Client: The target is a CdiI immunity protein domain-containing protein from Variovorax: MSRYDDNPFLRLLDCYILNAIGELDDDQRDVLVALEPKLHQTLGASGSWHEVVATQMGFVDTVPDKIRAFWLGYIEAARVQGLPAVPGEFVKSFVNQNFPHMESGDSALH

The starting minibinder is: MSVEEKIEEAKRLVKGLSRDFREALEKAERDIKEGSPEERREARLLLRILYFEARYNAMVKSQ

Here is the predicted structure of the unmutated complex.
Amino acid sequence: MSRYDDNPFLRLLDCYILNAIGELDDDQRDVLVALEPKLHQTLGASGSWHEVVATQMGFVDTVPDKIRAFWLGYIEAARVQGLPAVPGEFVKSFVNQNFPHMESGDSALH
Amino acid sequence: MSVEEKIEEAKRLVKGLSRDFREALEKAERDIKEGSPEERREARLLLRILYFEARYNAMVKSQ
């Protein structure tokens, strides 16, 4: 099962983090922008898709800057170790650390 | 909407809840009822996330 097949919210959260670090693909951005009217109508939300995420999650305005700071630290650690900086790996690690119910669900071990 | 109503709506919106989602929701419910002030605050924040997750997933899957 792909990371997103059972949980579309995980895709949304990953896109929020990718957007904050400047790594969100233009095609994915266009999909989320097109979704904005449905977010507004169905969820009673307002603003851009990433503002909806921030409001619904209770993120303060400095959260994107904090995510970017973690990303820069990840890049420097990768550089020092001679490893490539991989946005997808950063996002998976960030989600696992901050939203463990999304990643620590290794119920396949049960 | 009260905390209890949000919990019940989240349960209804996500039929066939993953074990991890259900466990997180149950932990939030317990911590709100039985937690220290800090644990209750953290549980309310977690519930906010879980409630949004449930509503978003229901919205996407309804199409």

All structures and binding changes here are computed predictions, not laboratory measurements.

Could you tell me whether R55→S makes this a weaker binder?

Consultant: Yes, it is predicted to be far weaker, so R55 stays. On the binder's third helix, this arginine rests against target L43 and hydrogen-bonds to target Q56. The mutant has no reliable placement on the target. Serine is probably too short to supply either contact.

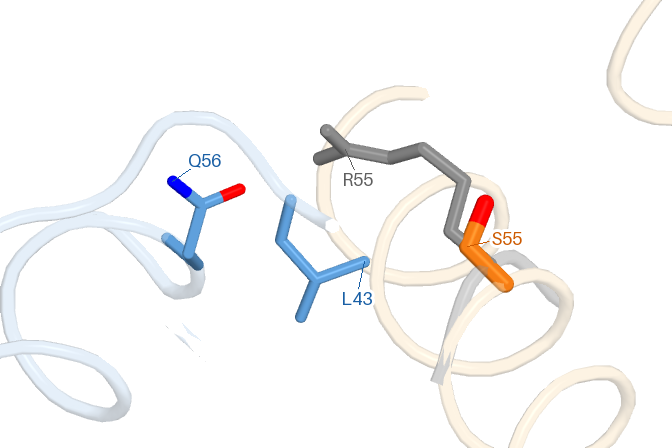
R55→S overlaid on the earlier pose, with the old side chain gray, the new one orange, and target L43 and Q56 blue. In every panel, a dashed line is a polar contact in that particular model; the text follows the consensus of the predictions, so the two can differ.

Client: What happens to binding when the binder carries F52→M?

Consultant: Predicted binding deteriorates sharply, and F52 is kept. Its ring, on the third helix, nestles among target F9, L12, L43, V53, Q56 and M57. With methionine, the bound arrangement is uncertain. This largely hydrophobic pocket seems to need a broad, rigid ring more than a flexible greasy chain.

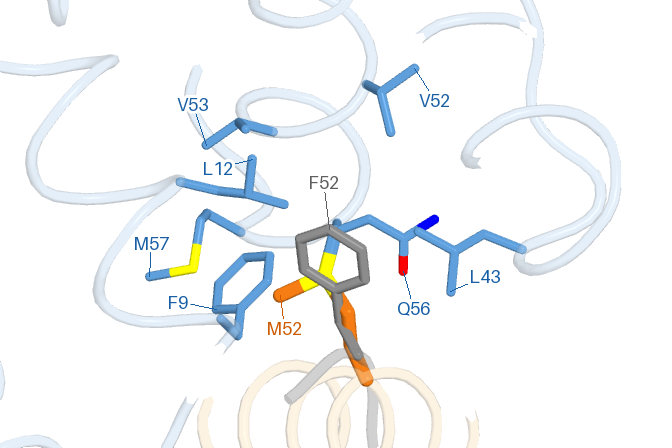
F52→M among target F9, L12, L43, V53, Q56 and M57.

Client: Does N57→I improve recognition of the target?

Consultant: No, modelled recognition worsens, so N57 remains. This third-helix asparagine touches target P8 and hydrogen-bonds to target N7 and the backbone of F9. Isoleucine's side chain cannot make those bonds, which may be why the mutant finds no convincing fit.

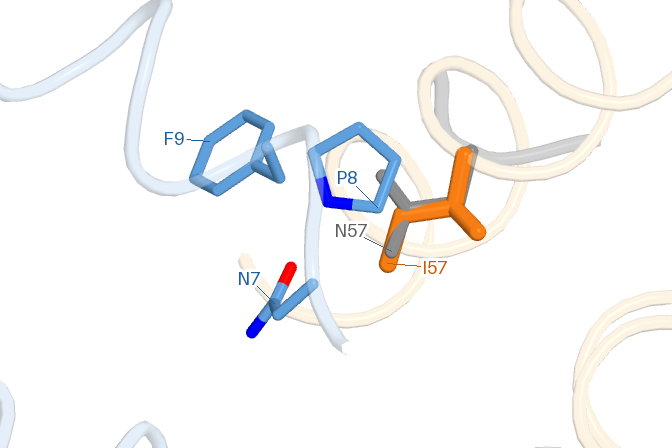
N57→I beside target N7, P8 and F9.

Client: If E42→K went into the binder, would the complex be more or less stable?

Consultant: More stable, by prediction, and this mutant becomes the working design. Neither residue at this third-helix position holds a steady target contact, so contacts don't explain the gain. A positive charge might be more comfortable near the target's acidic D106.

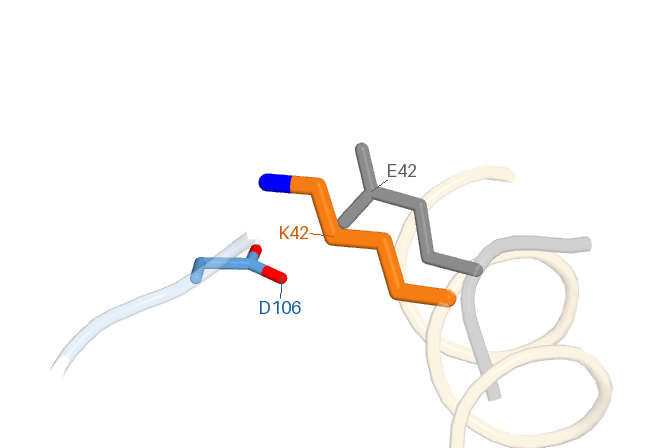
E42→K with target D106.

Client: I wonder whether L45→Q weakens the binder.

Consultant: It is predicted to be just equivalent, so the working design keeps L45. The leucine, on the third helix, leans on target H110. Glutamine gives that up, while binder N57 gains a contact with target F9. The H110 contact appears dispensable.

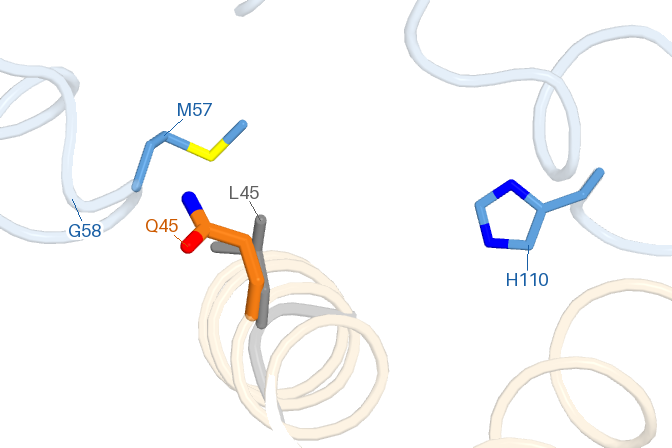
L45→Q near target M57, G58 and H110.

Client: What happens to binding with S62→Q?

Consultant: It is expected to stay level, and S62 is retained. At the end of the third helix, serine only grazes target K38, and glutamine makes no lasting contact, so little changes at the interface.

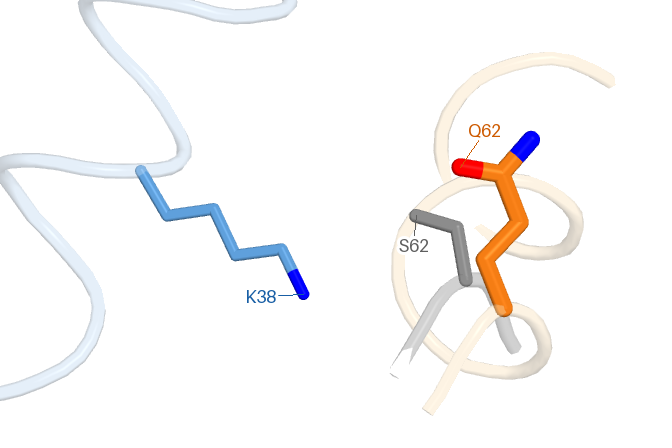
S62→Q with target K38.

Client: Does E53→R confer better recognition?

Consultant: No, predicted recognition worsens, so E53 stays. From the third helix, glutamate hydrogen-bonds to target N7 and H101 and lies against F9. Arginine keeps F9, reaches target M102 and bonds to the backbone of H101 and S104, but loses N7.

Elsewhere, binder L46, R55 and K61 gain contacts with target H101, T42 and D106 respectively, while binder R48 loses its bond to the backbone of target T55. The additions apparently cannot offset a longer, oppositely charged side chain here.

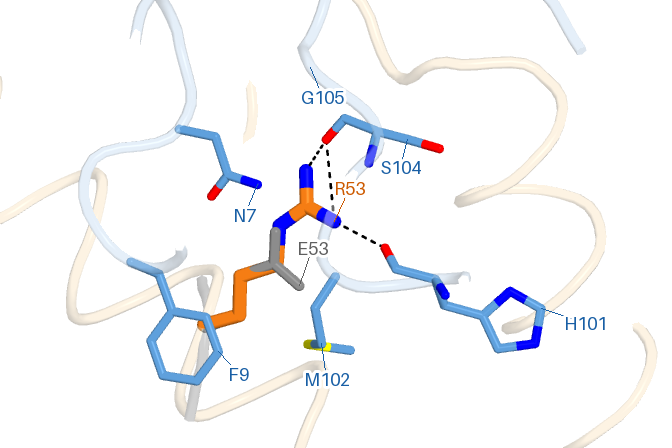
E53→R with target N7, F9, H101, M102 and S104.

Client: Would K61→R make the complex more or less stable?

Consultant: About equally stable in the prediction, so it isn't adopted. Late in the third helix, lysine touches target P8, whereas arginine hydrogen-bonds to the backbone of target D6. Binder M59 also picks up target L43. It looks like an even trade.

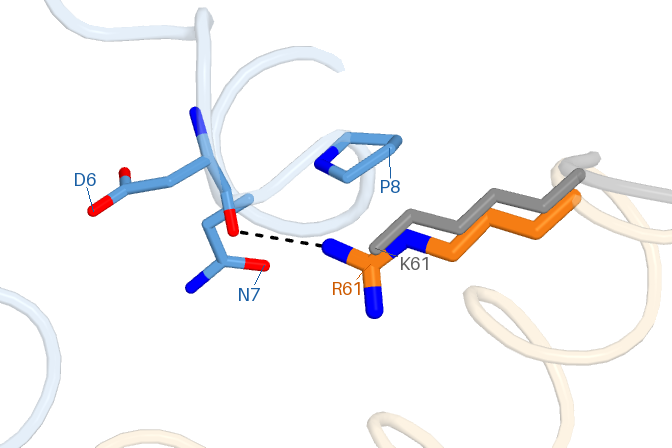
K61→R beside target D6, N7 and P8.

Client: Might E53→Y make this a weaker binder?

Consultant: Yes, it is computed to be weaker, and is set aside. Tyrosine still meets target F9 but lacks glutamate's bonds to N7 and H101. Binder N57 also loses its bond to N7, although binder L46 gains contact with H101. The bulky ring may unsettle the polar contacts around N7.

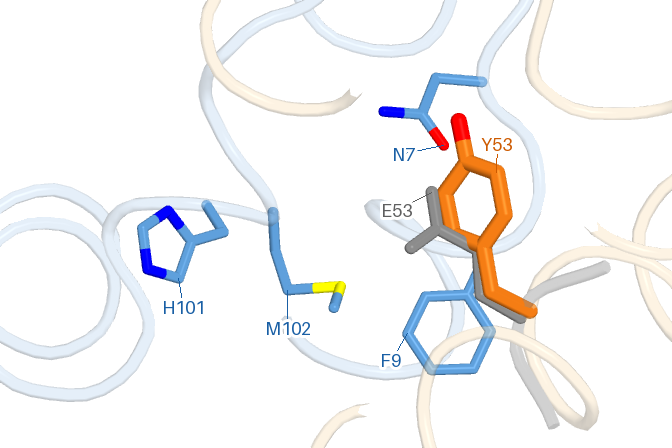
E53→Y with target N7, F9, H101 and M102.

Client: How does binding respond to Y56→R?

Consultant: It is predicted to deteriorate greatly, so Y56 remains. This third-helix tyrosine sits against target P8, F9, L12, L35 and L39. The mutant cannot be placed with confidence, plausibly because it brings a charge into a nonpolar patch.

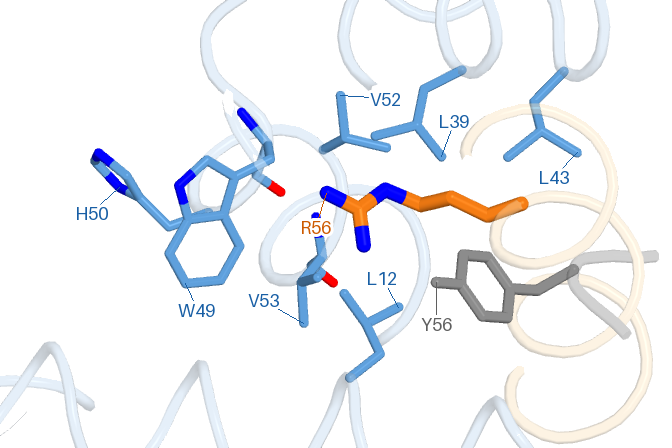
Y56→R overlaid on the earlier pose, with target residues including L12, L39 and L43.

Client: Is recognition improved by E53→Q?

Consultant: No, modelled recognition is essentially unaffected, and the working design keeps E53. Glutamine retains target F9 without the bonds to N7 and H101, and binder M59 gains target L43. This suggests that neither those bonds nor the negative charge is essential when the side chain stays polar and similar in size.

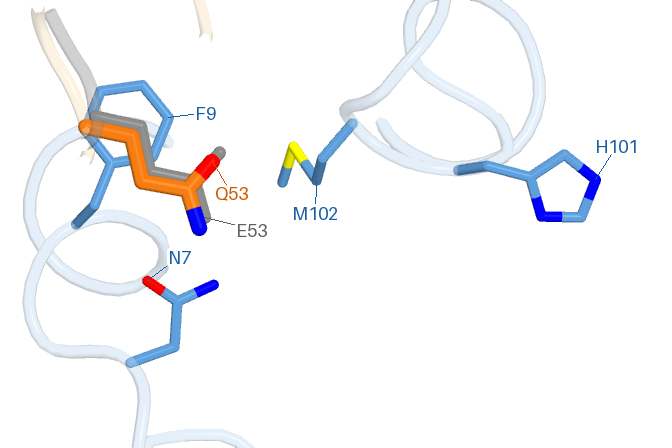
E53→Q with target N7, F9, H101 and M102.

Client: With E53→F, would the complex be more or less stable?

Consultant: Far less stable, according to the prediction, so the replacement is dropped. Glutamate's contacts with target N7, F9 and H101 give way to no dependable binding arrangement. Since glutamine is tolerated, the likely trouble is a bulky ring with no polar group.

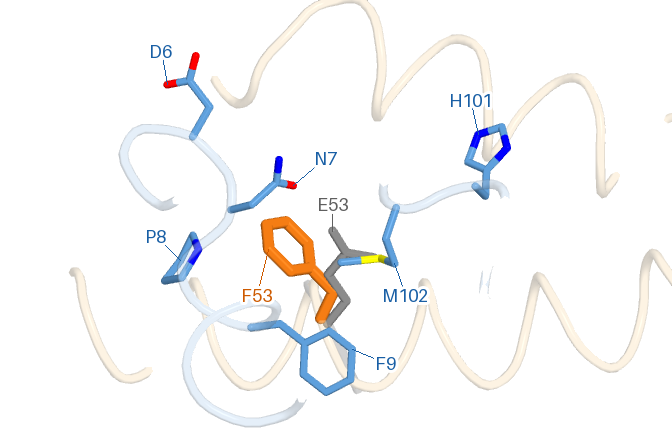
E53→F amid target D6, N7, P8, F9, H101 and M102.

Client: Could you tell me if V14→G weakens binding?

Consultant: Predicted binding is stronger, in fact, and it joins E42→K in the working design. Neither valine nor glycine at this first-helix position steadily touches the target. Binder S62 gains a hydrogen bond to target K38, and binder K61 leaves target P8. The effect may be indirect, perhaps through how the helices settle, but the contacts don't establish a cause.

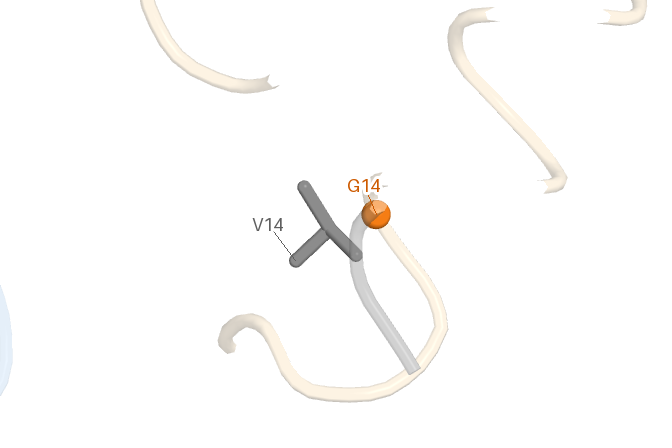
V14→G, with no target residue close enough to draw.

Client: What happens when the binder carries K61→A?

Consultant: Binding is expected to improve, and the replacement is carried forward. K61 now has no steady target contact, nor does alanine, and binder S62 and the backbone of M59 lose hydrogen bonds to target K38. Those changes don't account for the gain, though alanine's preference for helices might contribute.

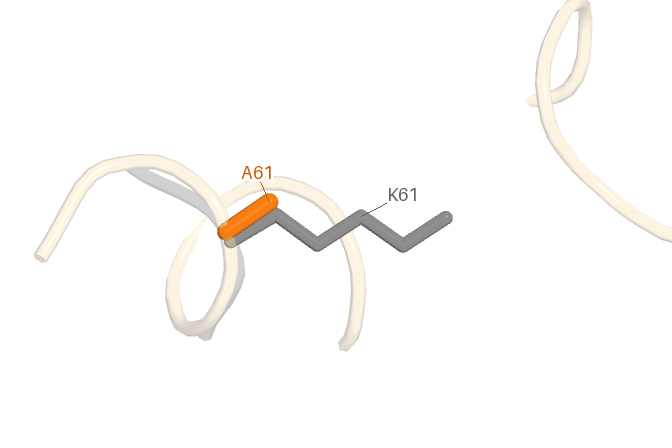
K61→A, with no target residue near enough to show.

Client: Does E53→L give better recognition?

Consultant: No, predicted recognition worsens severely, so E53 stays. In the working design it now forms a salt bridge with target R3, bonds to N7 and touches F9. The mutant has no trustworthy docked position. Leucine is close to glutamate in size, which points to lost polarity as the problem.

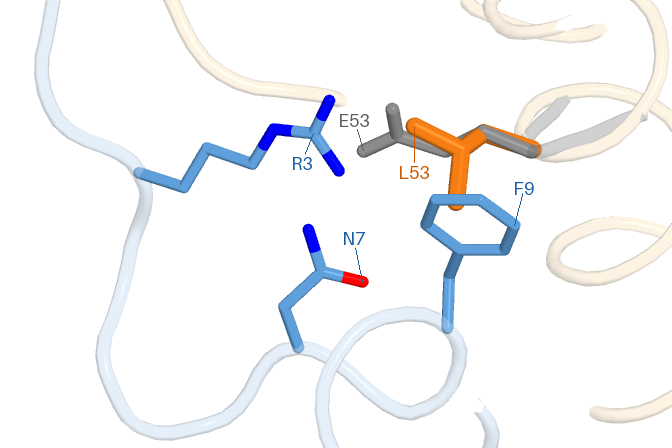
E53→L overlaid on the earlier pose, with target R3, N7 and F9.

Client: If I49→Y went in, would the complex be more or less stable?

Consultant: Much less stable, as modelled, and I49 is kept. This third-helix isoleucine fits against target F9, M57 and M102. Tyrosine leaves the complex poorly defined. Its larger, hydroxyl-tipped ring may not fit that hydrophobic space.

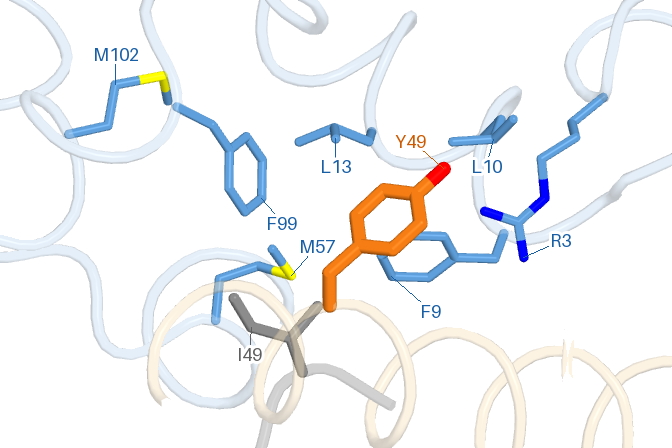
I49→Y among target residues including F9, M57, F99 and M102.

Client: Would Y56→N leave the binder weaker?

Consultant: Yes, far weaker by prediction, so Y56 is retained. Tyrosine covers target P8, F9, L12, L35 and L39, while the mutant has no clear bound position. Asparagine is probably too small and polar. As with arginine, the loss of a broad aromatic surface seems costly.

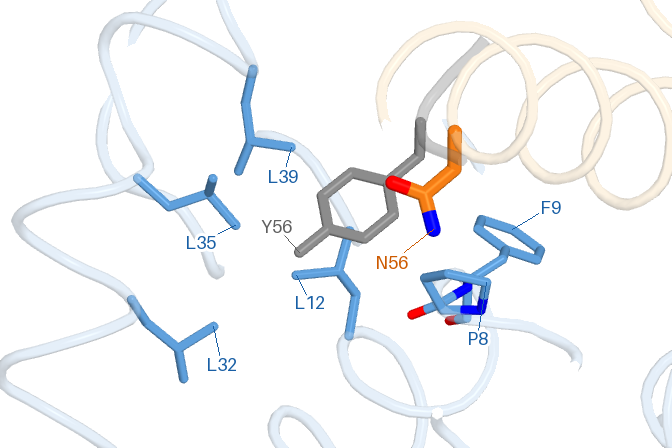
Y56→N with target P8, F9, L12, L32, L35 and L39.

Client: Which design comes out best overall?

Consultant: The one carrying V14→G + E42→K + K61→A. It has a confidently modelled interface and is predicted to bind far better than the start: MSVEEKIEEAKRLGKGLSRDFREALEKAERDIKEGSPEERRKARLLLRILYFEARYNAMVASQ

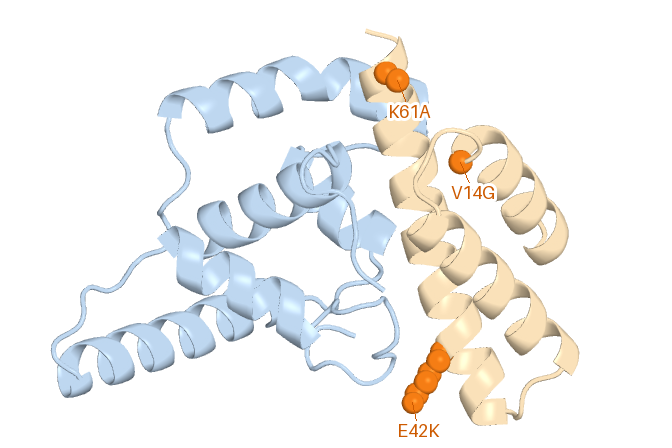
The whole final complex, with the target pale blue, the binder pale orange and the side chains that differ from the start as orange spheres.

Client: What does this target want from a binder?

Consultant: The predictions favor a helix that lays I49, F52 and Y56 across the target's hydrophobic surface around F9, L12, L39 and M57. That means a branched nonpolar side chain at binder position 49 and aromatic rings at 52 and 56. Alongside these, they favor a long arginine at 55 reaching target Q56, an asparagine at 57 bonding to target N7 and the F9 backbone, and a medium-sized polar residue, glutamate or glutamine, at 53.

They disfavor removing either ring, putting tyrosine at 49, shortening 55 to serine, making 57 hydrophobic, or placing arginine, leucine or an aromatic residue at 53. Binder positions 45 and 62 tolerate glutamine. The predicted gains come from G14, K42 and A61, all at positions without steady target contacts when replaced, so the predictions favor preserving the central contacts and varying the residues outside them.